User: The target is a HalOD1 output domain-containing protein from Haloarculaceae: MSQPETSVSVRVVEAVARARGADPQALPPLQNAIEAEAMDAMYTHASADSAERTPPTILFSYAGYEVRVRSATDIEVREPTVESAGSTET

The starting design is a 69-residue minibinder: SYYEFEAKAIVEAIKEQLPNARIVENKNGEPEIVLGDLPAEGEIDLDELAKRYSVRQLRQIYRLVKAAN

Folding the sequences together gives this model.
């Protein structure tokens, strides 16, 4: 089953919602973090024979996460780095 | 759309949005648009963008960096 033409923006919101364990509707508007239409257009170009180079990666903060987009289907969500105090007990 | 003068004009517009966003070279040698206050290292020559990307791609880059303003 082919995915419908789900935009990168929708995929970002869904990925962050999964990372947070929240409904997507509980997240702040994506457009407060990034121009969503420009991000979508960057990765939804359909020409396979284009001389265009691989699009740049986009790194931004959204809903307290670091989000890196490399392609329409390669979206990495990383929680902010936190120092963990190691336990000395087993 | 692929005219050199248009690409250069878009790059100049991108430069006017500095430093609201950064464009750096990541560890894989790929350009990375870093928005907001996230740390960024290895800024690249912005004039290089006109050589690397089509006018279509440059327009999207401009929109992203402008909105970060």
């Amino acid at each position: 089953m082919s995915q419908p033409e789900t935009s990168v923006s929708v995929r970002v919101v869904e990925a962050v919602a999964r990372a947070r364990g929240a409904d997507p509707q509980a997240l702040p508007p994506l457009q407060n973090a990034i121009e969503a239409e420009a991000m979508d257009a960057m990765y939804t170009h359909a020409s396979a024979d284009s001389a265009e180079r691989t699009p740049p990666t986009i790194l931004f903060s959204y809903a307290g996460y670091e989000v890196r987009v490399r392609s329409a289907t390669d979206i990495e969500v990383r929680e902010p780095t936190v120092e963990s105090a190691g336990s000395t007990e087993t | 759309s692929y005219y050199e003068f248009e690409a250069k004009a878009i790059v100049e517009a991108i430069k006017e949005q500095l430093p609201n966003a950064r464009i750096v070279e990541n560890k894989n040698g790929e350009p990375e648009i870093v928005l907001g206050d996230l740390p960024a290292e290895g800024e690249i020559d912005l004039d290089e963008l006109a050589k690397r990307y089509s006018v279509r791609q440059l327009r999207q880059i401009y929109r992203l960096v402008k909105a970060a303003n």

Where do they meet?

Expert: The binder's second strand pairs with a target strand through backbone hydrogen bonds to Thr57 and Leu59. Its third helix lies against the target helix carrying Ala38 and Met42. All structures and outcomes here are computed, and none is confirmed by experiment.

User: In the first round, binder Leu35 rests against target Ile34 and Phe60. Does L35W give better predicted affinity than the parent sequence, meaning the best design so far?

Expert: No, predicted affinity is poorer. Tryptophan keeps those contacts and reaches target Ile58, but binder Leu64 shifts from Ile58 to target Met42, and binder Arg56 loses its salt bridge to target Glu52. The bulky ring may displace the binder's helix.

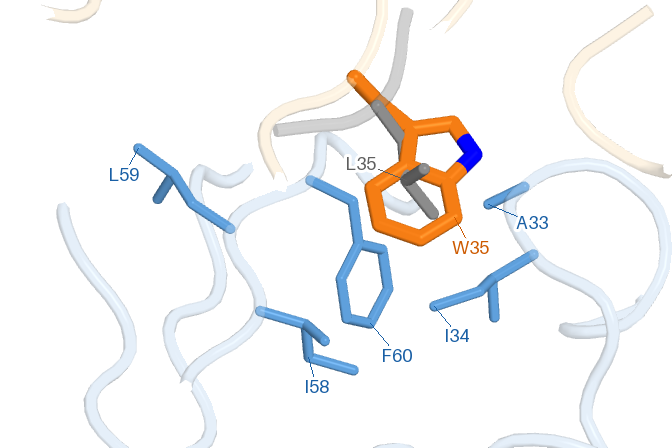
L35W beside target Ile34, Ile58 and Phe60, with the old side chain gray, the new one orange and target residues blue. Here and below, any dashes link polar atoms that lie close in one sampled model; the text counts only contacts that most of the models share.

User: Binder Arg63 forms salt bridges with target Glu35 and Glu37 and touches Ala38. With R63Q, does the modelled hold change?

Expert: Not really; it is predicted to stay the same. Glutamine only grazes Glu35 and Ala38, so the salt bridges seem dispensable.

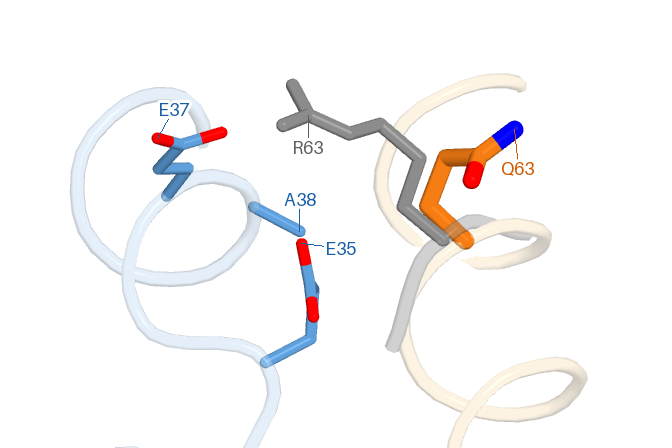
R63Q with target Glu35, Glu37 and Ala38.

User: Is L35K, replacing the leucine against target Ile34 and Phe60, predicted to bind worse than the parent sequence?

Expert: No, the predictions are comparable. Lysine loses Ile34 but keeps Phe60 and the backbone bond to target Leu59. Its hydrocarbon stem probably stands in for leucine.

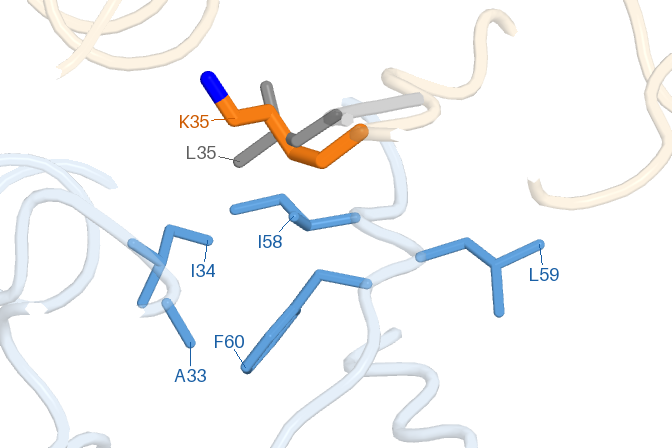
L35K with target Ile34, Leu59 and Phe60.

User: R63K keeps the positive charge that pairs with target Glu35 and Glu37. Does it improve predicted affinity?

Expert: No, predicted affinity is about equal. Lysine touches only target Ala38, so charge alone does not preserve the salt bridges.

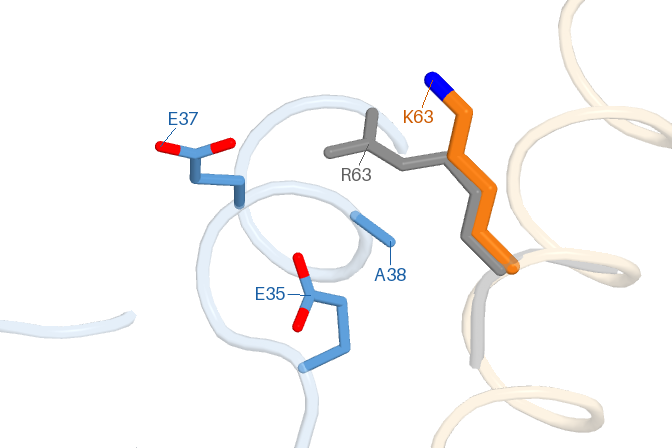
R63K with target Glu35, Glu37 and Ala38.

User: If R63N replaces that salt-bridging arginine with a short amide, is the expected hold any different?

Expert: No, it is modelled much as before. Asparagine just brushes target Glu35 and Ala38. Water may compete for these charged groups, making the lost bridges worth little.

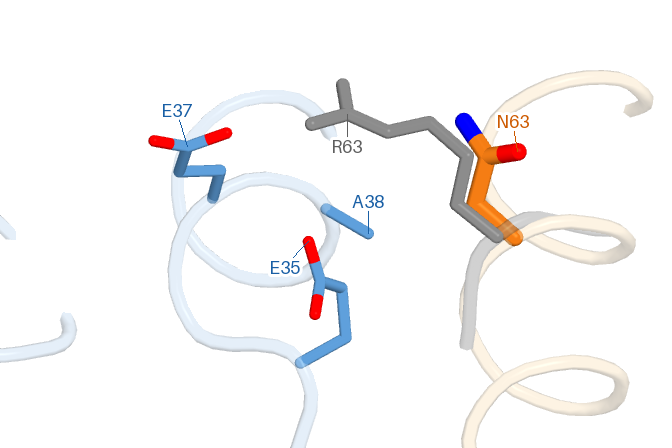
R63N with target Glu35, Glu37 and Ala38.

User: L35I moves the branch point of the side chain touching target Ile34 and Phe60. Is predicted binding worse?

Expert: No, it is computed to be comparable. Isoleucine keeps Ile34 and the backbone bond but gives up Phe60, suggesting that this contact is not essential.

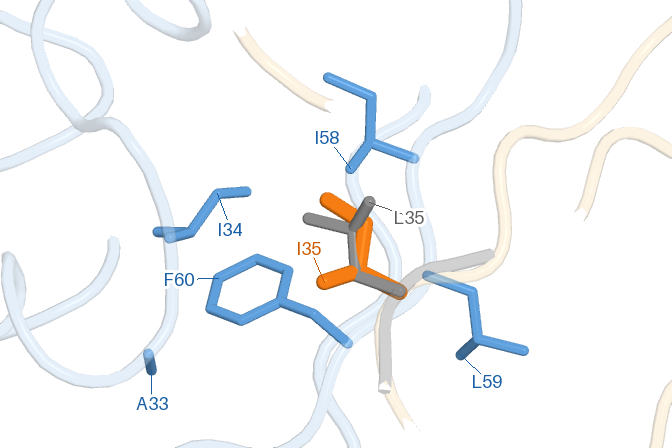
L35I with target Ile34, Leu59 and Phe60.

User: Binder Ile33 sits against target Pro56, and its backbone bonds to Thr57 and Leu59. Does I33R give better predicted affinity?

Expert: No, predicted affinity is far poorer. No reliable bound arrangement emerges, so new contacts cannot be described. A long, charged side chain may be hard to accommodate amid the strand pairing.

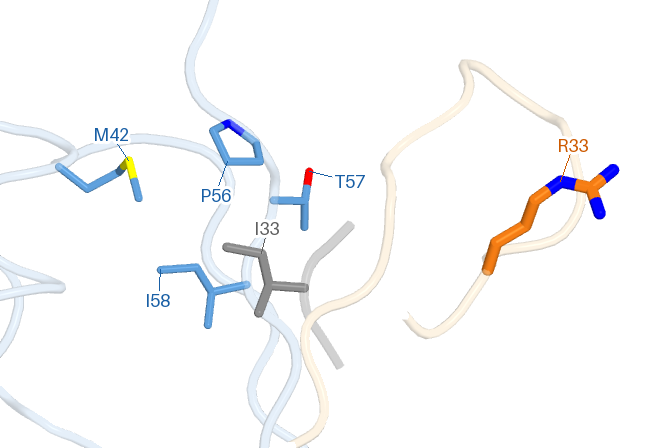
I33R laid onto the parent's pose, with target Met42, Pro56, Thr57 and Ile58.

User: L35F puts a ring where leucine meets target Ile34 and Phe60. Does the modelled hold change?

Expert: Not appreciably, by prediction. Phenylalanine keeps those contacts, while target Ile58 touches binder Ile33 instead of binder Leu64. There seems to be room for a ring smaller than tryptophan's.

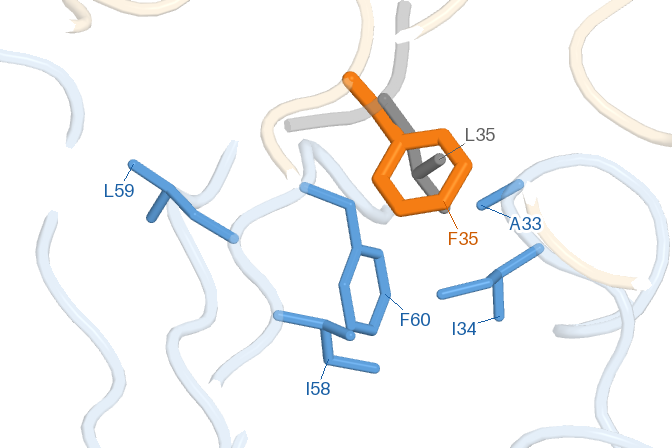
L35F with target Ile34, Ile58 and Phe60.

User: R63I makes the partner of target Glu35 and Glu37 nonpolar. Is it expected to bind worse?

Expert: No, comparable binding is expected. Isoleucine rests against target Glu35 and Ala38 without salt bridges, so this position apparently need not be polar.

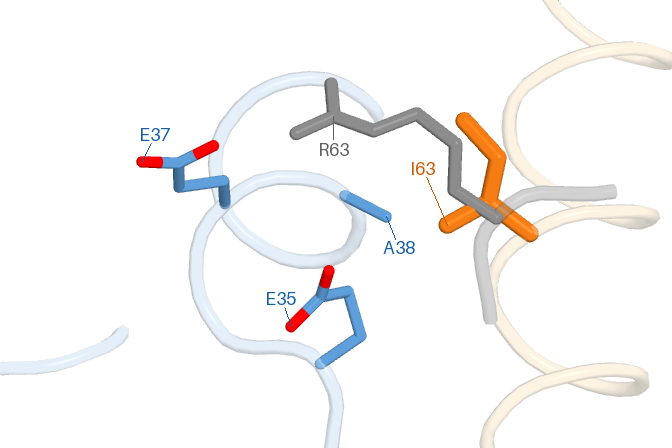
R63I with target Glu35, Glu37 and Ala38.

User: Binder Leu38, in a loop, contacts target Leu59, Phe60 and Glu66. Does L38Y raise predicted affinity?

Expert: No, the prediction is about equal. Tyrosine keeps those contacts and adds a hydrogen bond to target Ser61, which may merely replace one with water.

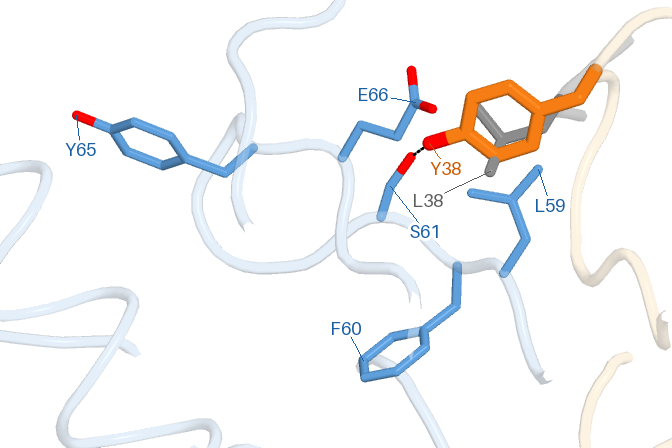
L38Y with target Leu59, Phe60, Ser61 and Glu66.

User: If I33H replaces the isoleucine against target Pro56, does the modelled binder hold on differently?

Expert: Yes, it is predicted to lose much of its hold, and its placement becomes uncertain. A flat, polar ring probably substitutes poorly for isoleucine's branched hydrocarbon.

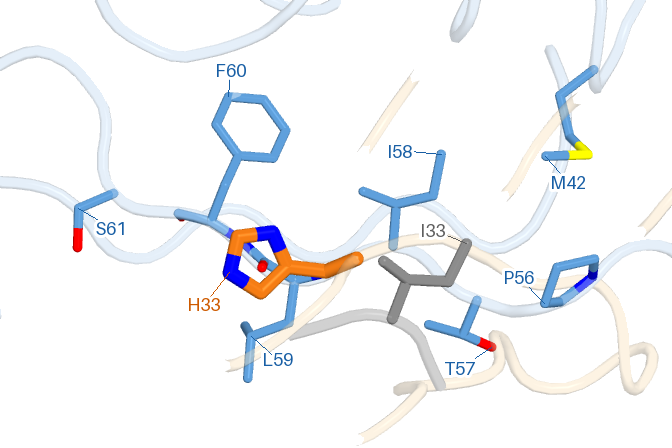
I33H laid onto the parent's pose, with target Met42 and Pro56 through Ser61.

User: Is R63M, removing the arginine paired with target Glu35 and Glu37, predicted to bind worse?

Expert: No, the predictions are similar. Methionine only skims target Glu35 and Ala38, again suggesting that this side chain contributes little.

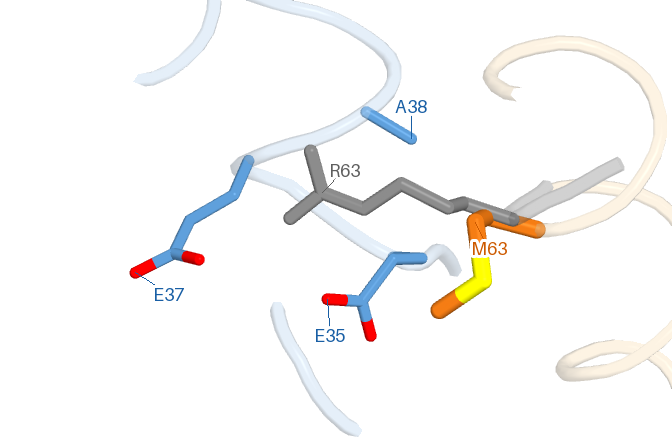
R63M with target Glu35, Glu37 and Ala38.

User: On the binder's pairing strand, Glu32 touches target Thr57 and Leu59 and forms a salt bridge with Arg68. Does E32L improve computed affinity?

Expert: No, computed affinity is about equal. Leucine retains only Thr57, while binder Leu35 gains contact with target Ile58. Either the bridge matters little or the new packing offsets its loss.

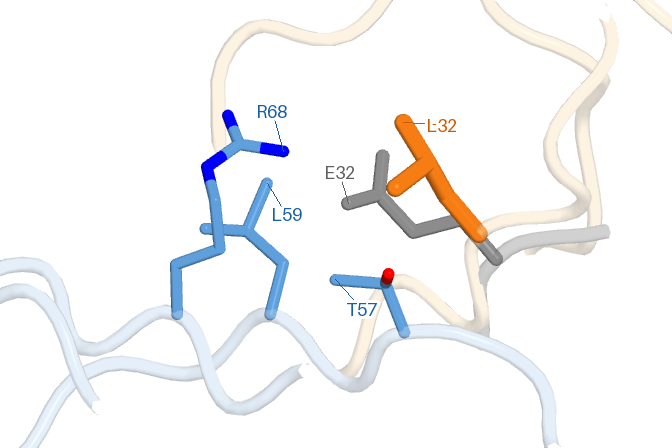
E32L with target Thr57, Leu59 and Arg68.

User: Binder Pro31, on the same strand, makes a backbone hydrogen bond with target Thr57. Does P31V change the modelled hold?

Expert: Yes, it is predicted to hold on better, and this variant replaces the starting design as the parent sequence. Valine keeps the bond and adds packing against target Pro56, though binder Glu32 loses contact with Thr57. The gain may come from that packing and from valine suiting a strand better than proline.

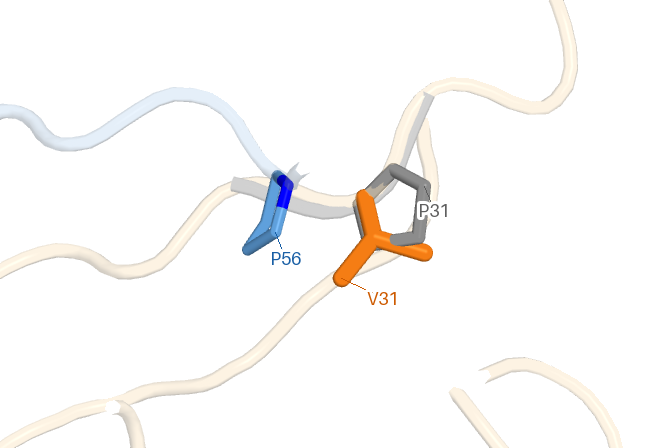
P31V with target Pro56.

User: I33S shrinks the isoleucine lying against target Pro56. Is predicted binding worse than for the new parent sequence?

Expert: Yes, it is predicted to be far worse, with no trustworthy bound structure. Small serine fares like arginine and histidine, suggesting a need for nonpolar bulk here.

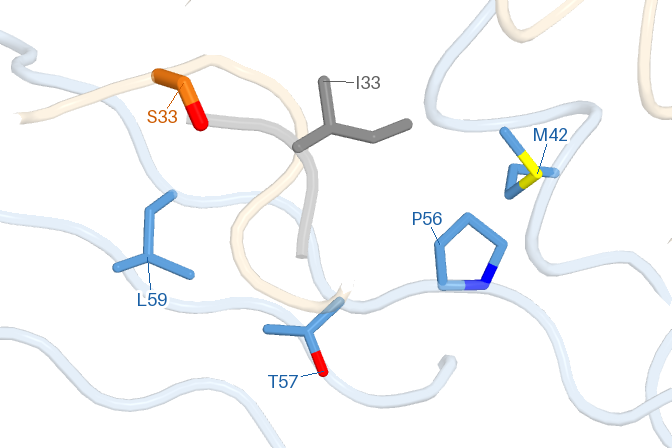
I33S laid onto the parent's pose, with target Met42, Pro56, Thr57 and Leu59.

User: Binder Pro19 lies in a loop with no consistent target contact. Does P19H give better predicted affinity?

Expert: Yes, predicted affinity is better, and P19H joins P31V in the parent sequence. Histidine has no lasting contact with the target either, so the contacts do not explain the gain.

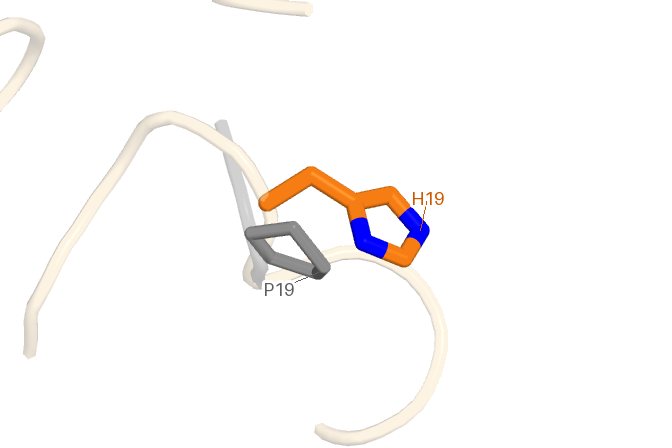
P19H, with no target residue close enough to draw.

User: Binder Glu30, on the pairing strand, forms a salt bridge with target Arg70. With E30D, is the expected hold different?

Expert: Not really; the prediction is much the same. Aspartate makes no persistent target contact, probably because it is too short, and the bridge appears to add little.

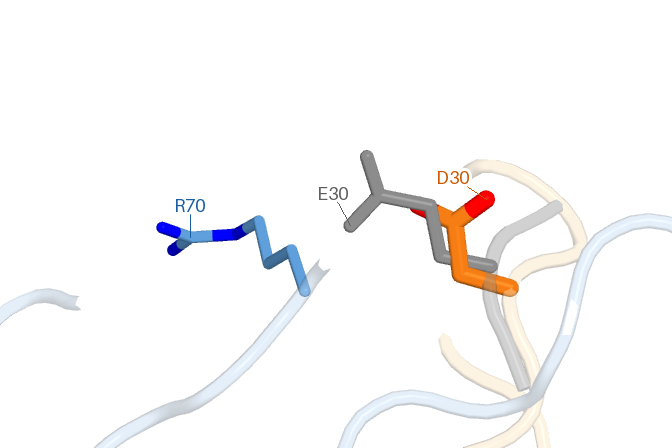
E30D with target Arg70.

User: Which design comes out best across these rounds?

Expert: The one carrying just P31V and P19H, which is predicted to bind far better than the start, with a confidently modelled interface: SYYEFEAKAIVEAIKEQLHNARIVENKNGEVEIVLGDLPAEGEIDLDELAKRYSVRQLRQIYRLVKAAN

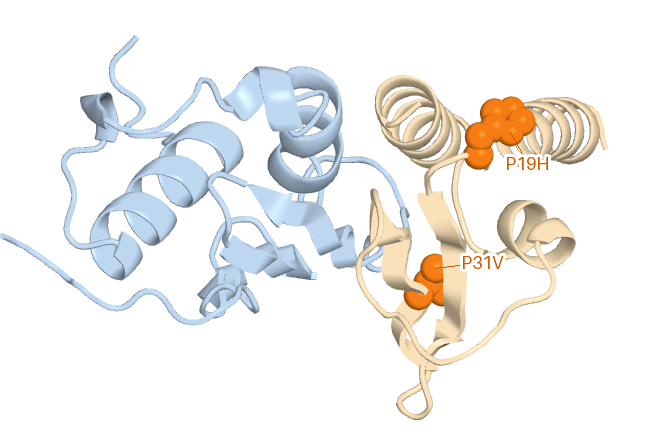
The final complex, with the target pale blue, the binder pale orange and the P31V and P19H side chains as orange spheres.

User: What does this target want from a binder?

Expert: The predictions favor a binder strand whose backbone at positions 31, 33 and 35 pairs with target Thr57 and Leu59, supported by nonpolar side chains. They favor valine over proline at 31, against target Pro56, and isoleucine at 33, against Pro56 and Ile58. Position 35 accepts leucine, isoleucine, phenylalanine or lysine, and loop position 38 accepts leucine or tyrosine. Histidine is preferred to proline at 19, for reasons that remain unclear.

Binder Tyr53, Ser54, Arg56, Gln57, Gln60, Ile61 and Leu64 also line the modelled interface, as does Val34, but their preferences are untested. The salt bridges from binder positions 30, 32 and 63 appear dispensable when each position is edited alone. What the predictions argue against is tryptophan's bulk at 35 and, above all, a polar or charged side chain at 33.